Substitutions in a minibinder against FliL

The target was FliL, a flagellar protein from Celerinatantimonas. Its site combined strands bearing exposed hydrophobic side chains with neighboring loops and a partly charged helix.

Target sequence: MKWFKWMFLFGVLATTSIPASFAADDQQAQDSYAYYSLEPDIVTNYITAGKSLGYIRASIELRVYHESKLKEVEHNAPLLRDAIIEILGSMDSQQIKSLSGREKLKTQCLNAVNNLLFQETGDKDVVADLIFTKYLYQ

Starting 81-residue minibinder: SEAYFRGAYRRISALLENGSPKAIEQAKEAVRELMRYARENGLMGSPPARRVINKALNAAMLNRGKMSEEDFEEIFRLLMQ

Structure prediction before any mutation:
Amino acid sequence: MKWFKWMFLFGVLATTSIPASFAADDQQAQDSYAYYSLEPDIVTNYITAGKSLGYIRASIELRVYHESKLKEVEHNAPLLRDAIIEILGSMDSQQIKSLSGREKLKTQCLNAVNNLLFQETGDKDVVADLIFTKYLYQ
Amino acid sequence: SEAYFRGAYRRISALLENGSPKAIEQAKEAVRELMRYARENGLMGSPPARRVINKALNAAMLNRGKMSEEDFEEIFRLLMQ
Repeated sequence: MKWFKWMFLFGVLATTSIPASFAADDQQAQDSYAYYSLEPDIVTNYITAGKSLGYIRASIELRVYHESKLKEVEHNAPLLRDAIIEILGSMDSQQIKSLSGREKLKTQCLNAVNNLLFQETGDKDVVADLIFTKYLYQ
Repeated sequence: SEAYFRGAYRRISALLENGSPKAIEQAKEAVRELMRYARENGLMGSPPARRVINKALNAAMLNRGKMSEEDFEEIFRLLMQ
């Protein structure tokens, strides 16, 4: 069985990153959205309908409201990655493969990230969005 | 069996972080033992086993630069069984 070659041969679905869009609400030119890539990619198993294990590979970017907050996101990145791994690993086949499940997963991960950052730093609502730049499953 | 899985992960993680050729060979063997234990006890789909396999997969991803691509692919293959 040559699973690792098929995993890499099924490769990366090219997903476009959402371009940075900035709302100039308060005219502060230096306090703009910033992006943090959670590297390396996350890989988790899920239970398929046939009771065997399937796998998902995800690339994640965090859209941070303020560039000044990037260091606290970076400092806490291992904690954030671990939480996302746990959430992804709790999903079943239908949740992983459906559009509604993917949107719910995105929201759940975003909420967990912001809750952890609040617990660690006291800052609320640090991350504006959680973006899957790669979302591949088998 | 949760204590077993937690201990297995800590060993695998430490070996992958070490990254020496000897540590990587020991990591491969530790993964084989983990997967054998999970299969022999019918635990492959259980939450503790799935959690540790996921953690080990991501520890391999974090430490990929510390080993040859061949070693990484073998560890990944063993965990994907």

All structures and outcomes came from computed models and comparisons of their interfaces, not from measurement. The binder met FliL with its third and fourth helices. Each variant carried binder substitutions made on the baseline, the best design up to that point.

The first variant combined p.Met61Ile and p.Leu62Arg in helix 3. Met61 lay against target Pro40, Asp41 and Val43, and Leu62 against target Pro40 and Arg81. The pair was predicted to be highly unfavorable, and the starting design stayed. No reliable pose emerged, though an arginine beside target Arg81 could have been repelled.

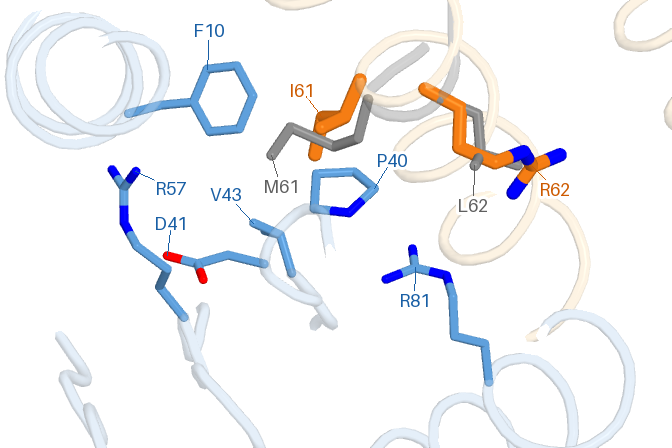
Binder p.Met61Ile and p.Leu62Arg near target Pro40, Val43 and Arg81, with old side chains gray, new ones orange and target residues blue. In every panel, a dashed line is a polar contact in that particular model; a bond that most other predictions lack is treated as absent in the text.

Next came p.Arg51Phe in helix 3 and p.Met80Phe in helix 4. Arg51 formed a salt bridge with target Glu86, and Met80 rested on target Tyr55. Once both were made, the modelled interaction was undermined, and neither was kept. Each phenylalanine retained its predecessor's partner, but the salt bridge disappeared and binder Leu57 moved from target Tyr55 to Val43. Either change might have mattered.

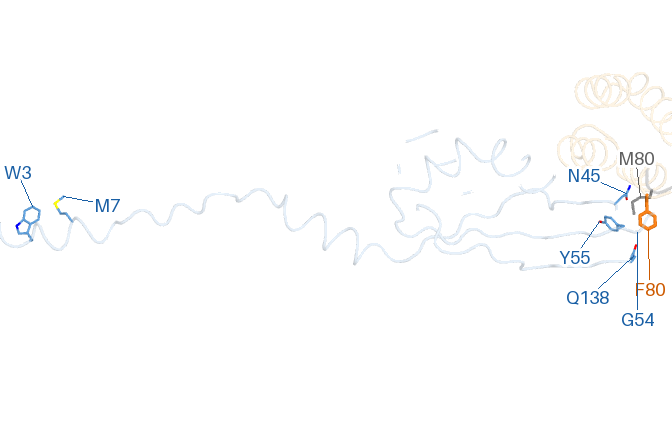
Binder p.Met80Phe with target Asn45, Tyr55 and Gln138.

The loop substitution p.Gly45Leu replaced a glycine that only grazed target Ile47. This variant's predicted affinity rose, making it the baseline. Leucine reached target Ile47, Lys51, Ser52 and Leu53, probably burying surface that glycine, lacking a side chain, had left open.

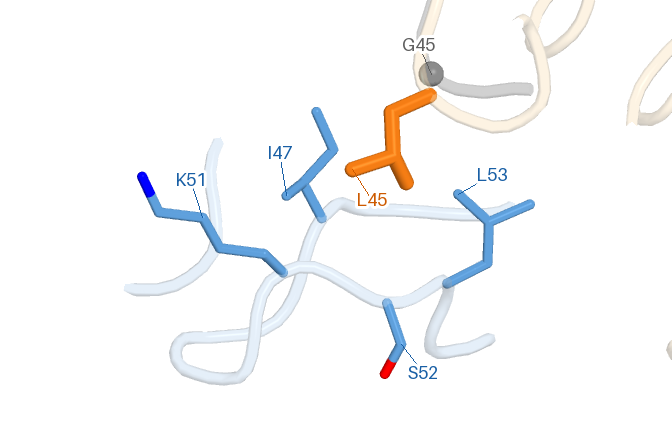
Binder p.Gly45Leu with target Ile47, Lys51, Ser52 and Leu53.

In helix 2, p.Gln26Glu and p.Tyr37Phe changed residues without persistent target contacts. The binder was expected to bind about as tightly, and the baseline stood. Neither replacement engaged FliL, which likely explained the indifference.

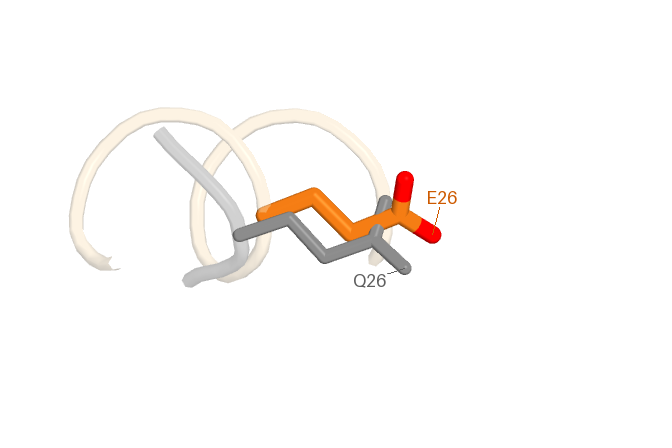
Binder p.Gln26Glu, with no target residue close enough to draw.

Also in helix 2, p.Ala38Glu altered another residue outside the interface. It was computed to be unfavorable and was dropped. Glutamate made no lasting contact, yet binder Leu45 left target Ser52, and backbone hydrogen bonds from binder Arg50 to target Asn45 and binder Leu79 to target Tyr55 vanished. The larger, charged side chain may have disturbed the binder's own packing.

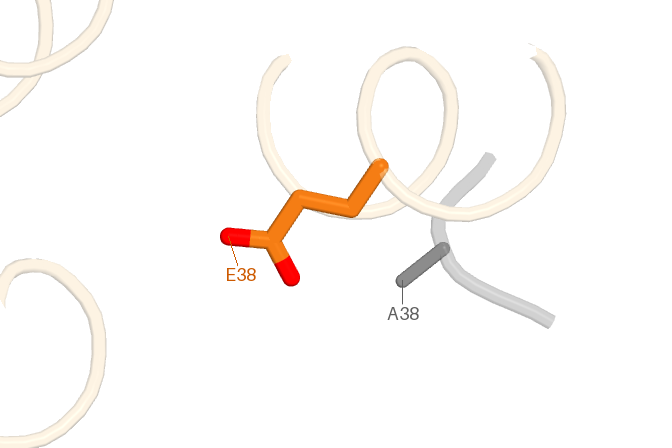
Binder p.Ala38Glu, with no target residue within drawing range.

The next variant paired p.Ser46Glu, at a loop position that did not engage FliL, with p.Phe76Met in helix 4, where the ring met target Val43. The modelled interaction was strengthened, and both entered the baseline. Glu46 found no steady partner, while Met76 held target Val43, now joined by binder Leu57. Flexible methionine perhaps let the helices settle, but neither substitution was tested alone.

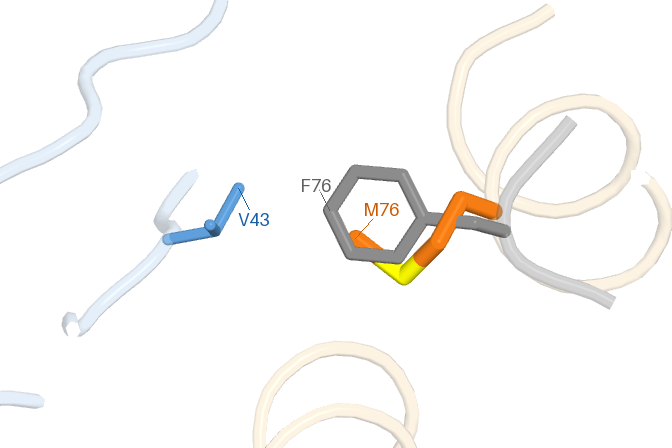
Binder p.Phe76Met with target Val43.

In helix 3, p.Arg50His accompanied p.Met61Asp. Arg50 hydrogen-bonded to target Asn45 and the Gly89 backbone and lay along Ile47 and Leu53; binder Met61 covered target Pro40, Asp41 and Val43. Predicted affinity sank far below the baseline, which was retained. The binder could not be placed reliably. Histidine presumably lacked arginine's reach, and aspartate would have brought like charge toward target Asp41.

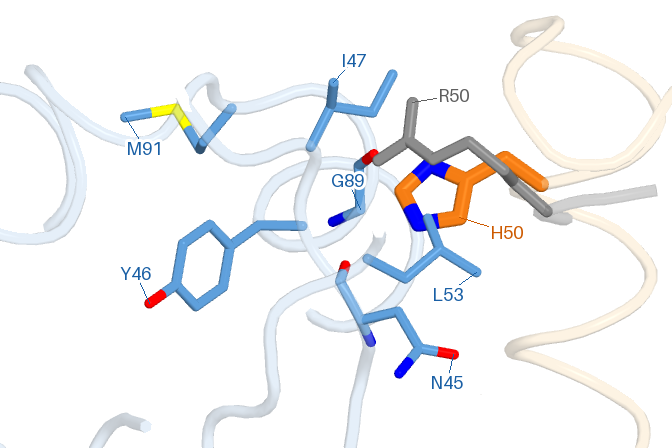
Binder p.Arg50His with target Asn45, Ile47, Leu53 and Gly89.

The same helix then took p.Ile53Trp, p.Lys55Arg and p.Met61Trp. Ile53 and Lys55 brushed target Asn45 and Glu86, respectively, while Met61 occupied the patch around target Pro40. Binding was expected to be much weaker, so the set was discarded. Arg55 gained a salt bridge to target Glu86, Trp53 made only glancing contact, and Trp61 exchanged target Asp41 for Arg57. The tryptophans may have been too bulky to seat well.

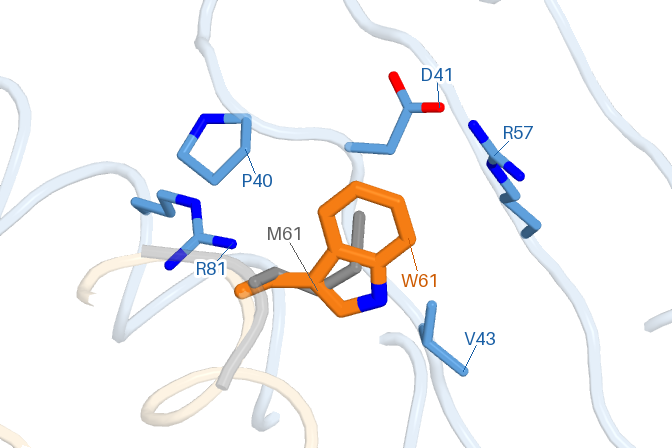
Binder p.Met61Trp with target Pro40, Asp41, Val43 and Arg57.

Another variant joined p.Leu45Val to p.Asn58Phe. Leu45 covered target Ile47 and Lys51 through Leu53; Asn58, in helix 3, contacted target Ile42 and Ile85 and hydrogen-bonded to the Val43 backbone. The prediction was strongly unfavorable, leaving the baseline unchanged. No dependable pose was available, but a large ring unable to replace the amide's hydrogen bond was a plausible cause.

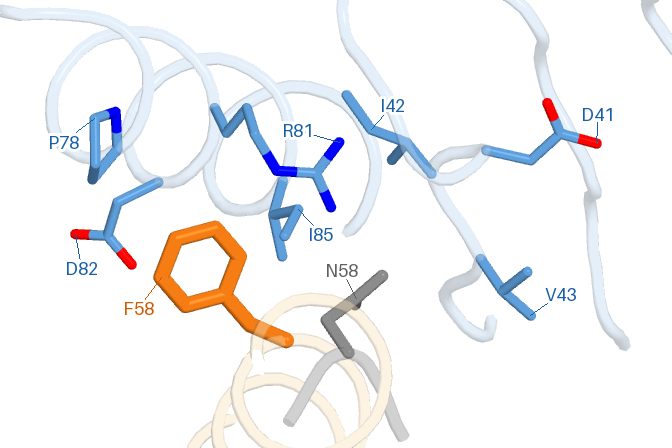
Binder p.Asn58Phe with target Ile42, Val43, Arg81 and Ile85.

In helix 4, p.Leu79Arg and p.Met80Ile changed neighbors that held target Tyr55 through a backbone hydrogen bond and packing, respectively. The computed interaction was severely undermined, and both were set aside. Arg79 kept that bond, leaned on target Tyr55 and hydrogen-bonded to Gln138, whereas binder Ile80 lost steady contact. The added contacts apparently could not make up for removing leucine and methionine.

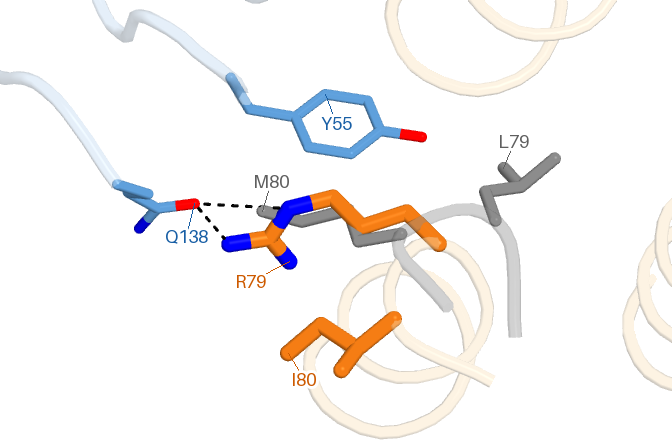
Binder p.Leu79Arg and p.Met80Ile with target Tyr55 and Gln138.

Then p.Asn58Gln, p.Met76Ile and p.Leu79Gln came together. Asn58 bonded to the target Val43 backbone, Met76 touched that same valine, and Leu79 bonded to target Tyr55. Predicted affinity fell far below the baseline, and none was kept. Gln58 and Gln79 lost those hydrogen bonds, and Ile76 shifted to target Tyr55. Glutamine may have been too long at position 58, although its share could not be separated.

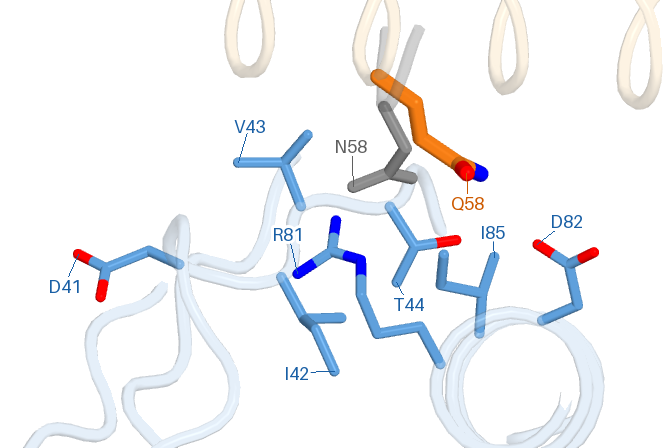
Binder p.Asn58Gln with target Ile42, Val43 and Ile85.

On its own, p.Met80Asp replaced the methionine lying against target Tyr55. The binder was expected to bind far less tightly, so methionine stayed. Aspartate still touched the tyrosine, while binder Arg50 lost its packing against target Asn45. Stripping water from a carboxylate beside an aromatic ring was probably costly.

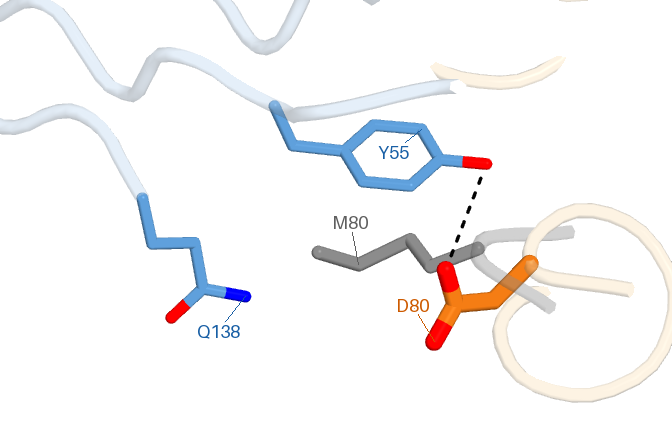
Binder p.Met80Asp with target Tyr55 and Gln138.

At the C terminus, p.Gln81Asn shortened a residue that skimmed target Tyr55. It had essentially no predicted effect and was not adopted. Asparagine touched just as lightly, suggesting that neither amide contributed much.

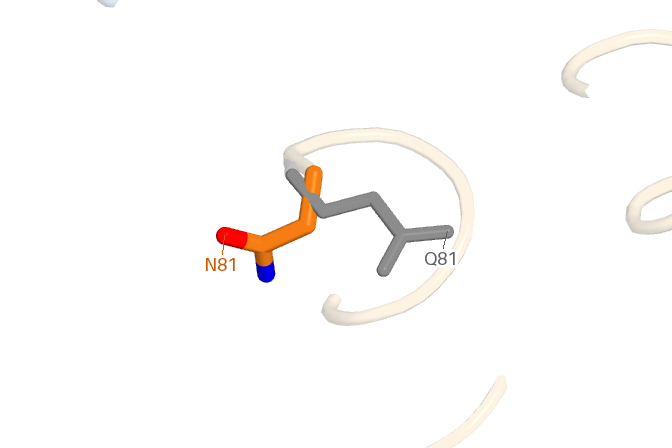
Binder p.Gln81Asn, with no target residue near enough to show.

Next, p.Glu17Gln, away from the interface in helix 1, accompanied p.Leu45Ile, at the loop contact with target Ile47 and Lys51 through Leu53. The modelled interaction was greatly weakened, and the baseline held. Without a trustworthy pose, contacts could not explain why such conservative changes cost so much.

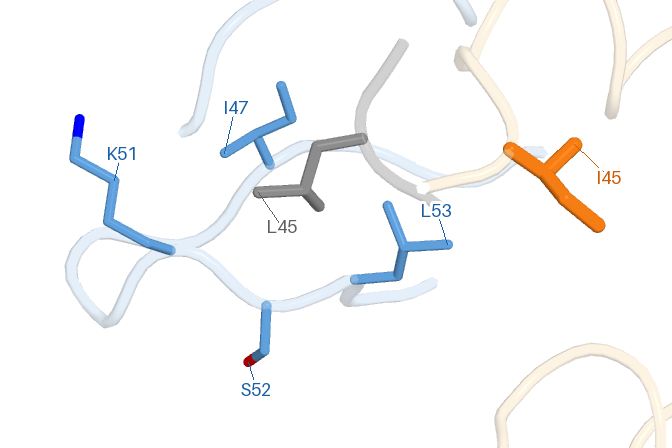
Binder p.Leu45Ile laid onto the baseline's pose, with target Ile47, Lys51, Ser52 and Leu53.

A further variant combined p.Gly7Ala, p.Leu45Val and p.Ile53Leu. Gly7 in helix 1 had no regular target partner, Leu45 covered the patch around target Ser52, and Ile53 grazed target Asn45. Predicted affinity rose above the baseline, and all three were carried forward. Val45 kept only target Ser52, and binder Leu53 brushed target Asn45 and Leu53. Binder Asn58 switched its hydrogen bond from target Val43 to Arg81. The contacts did not clearly explain the gain; alanine and leucine might have stabilized their helices.

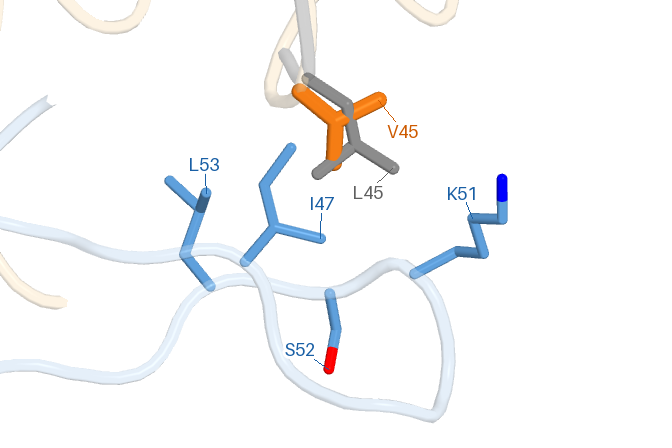
Binder p.Leu45Val with target Ile47, Lys51, Ser52 and Leu53.

Tested alone, p.Met61Ile replaced the methionine spanning target Pro40, Asp41 and Val43. The binder was expected to bind less tightly, and the change was dropped. Isoleucine kept target Pro40 and Val43 but missed Asp41, and several contacts elsewhere rearranged. This patch seemed to suit a long, unbranched side chain.

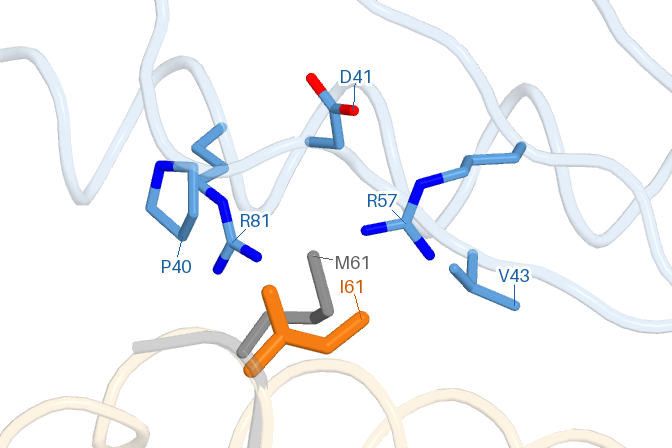
Binder p.Met61Ile with target Pro40, Asp41 and Val43.

Another set comprised p.Lys55Leu, p.Leu57Glu and p.Leu79Phe. Leu57 in helix 3 sat against target Val43 and Tyr55, while Lys55 and Leu79 lightly touched target Glu86 and Tyr55, respectively. The combination was predicted to be very unfavorable and was not retained. The pose shifted: Leu55 met target Asp82, Ile85 and Glu86, Glu57 merely grazed target Asn45, and Phe79 had no stable contact. Charge facing a hydrophobic patch may have displaced the binder.

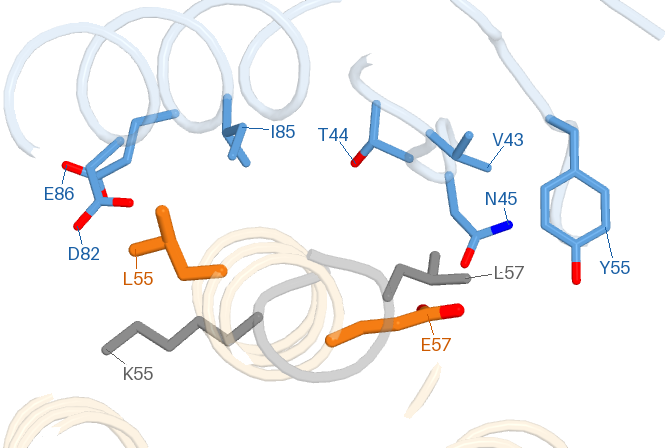
Binder p.Lys55Leu and p.Leu57Glu with target Val43, Tyr55, Ile85 and Glu86.

By itself, p.Leu79Phe replaced the leucine that skirted target Tyr55. The computed interaction was sharply undermined, and leucine stayed. Phe79 made a backbone hydrogen bond to that tyrosine, but binder Val45 lost target Ser52, binder Met61 lost target Pro40, and binder Asn58 traded target Arg81 for Val43. The ring perhaps altered how the helices sat together.

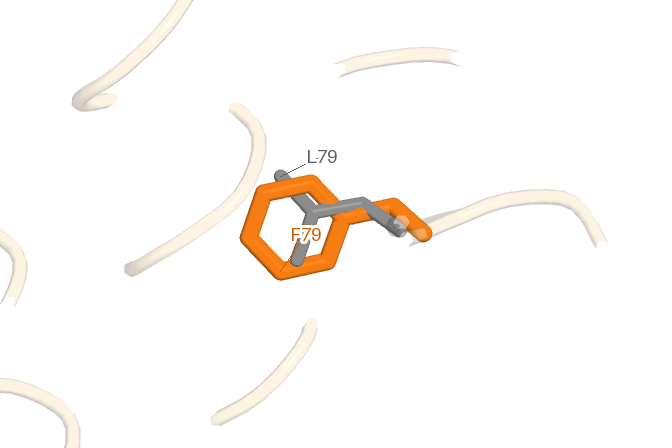
Binder p.Leu79Phe, with no target residue close enough to appear.

The best design carried p.Gly7Ala, p.Gly45Val, p.Ser46Glu, p.Ile53Leu and p.Phe76Met. It was predicted to bind far better than the start, with a confidently modelled interface.

Final sequence: SEAYFRAAYRRISALLENGSPKAIEQAKEAVRELMRYARENGLMVEPPARRVLNKALNAAMLNRGKMSEEDFEEIMRLLMQ

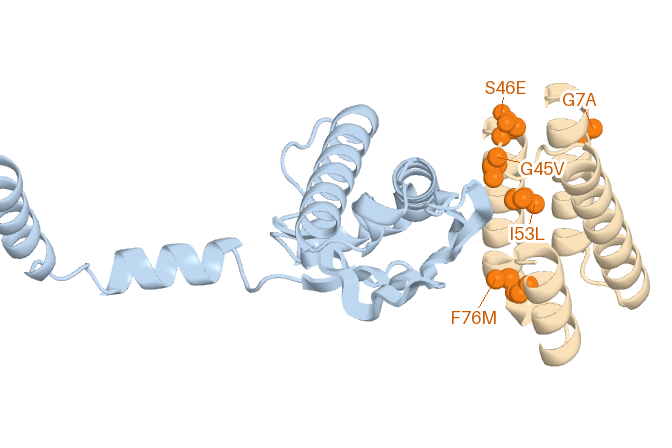
The final complex, with the target pale blue, the binder pale orange and side chains that differ from the start as orange spheres.

Overall, the predictions favored a polar core on binder helix 3: Arg50 and Asn54 hydrogen-bonding to target Asn45, Arg51 pairing with target Glu86, and a compact Asn58 beside target Arg81 and Ile85. Around it they favored aliphatic or flexible hydrophobic side chains, with binder Leu57, Met76 and Met80 over target Val43 and Tyr55, and binder Met61 and Leu62 over target Pro40. Binder position 45 did better with leucine than glycine, while valine appeared in both an improved and a much poorer combination.

The models disfavored isoleucine at binder position 61, aspartate at 80, phenylalanine at 79 and glutamate at 38, even though that last position lay outside the interface. Less certainly, because the substitutions came in groups, they argued against charge at 57, 61 or 62 and against large rings along the contact face of helix 3.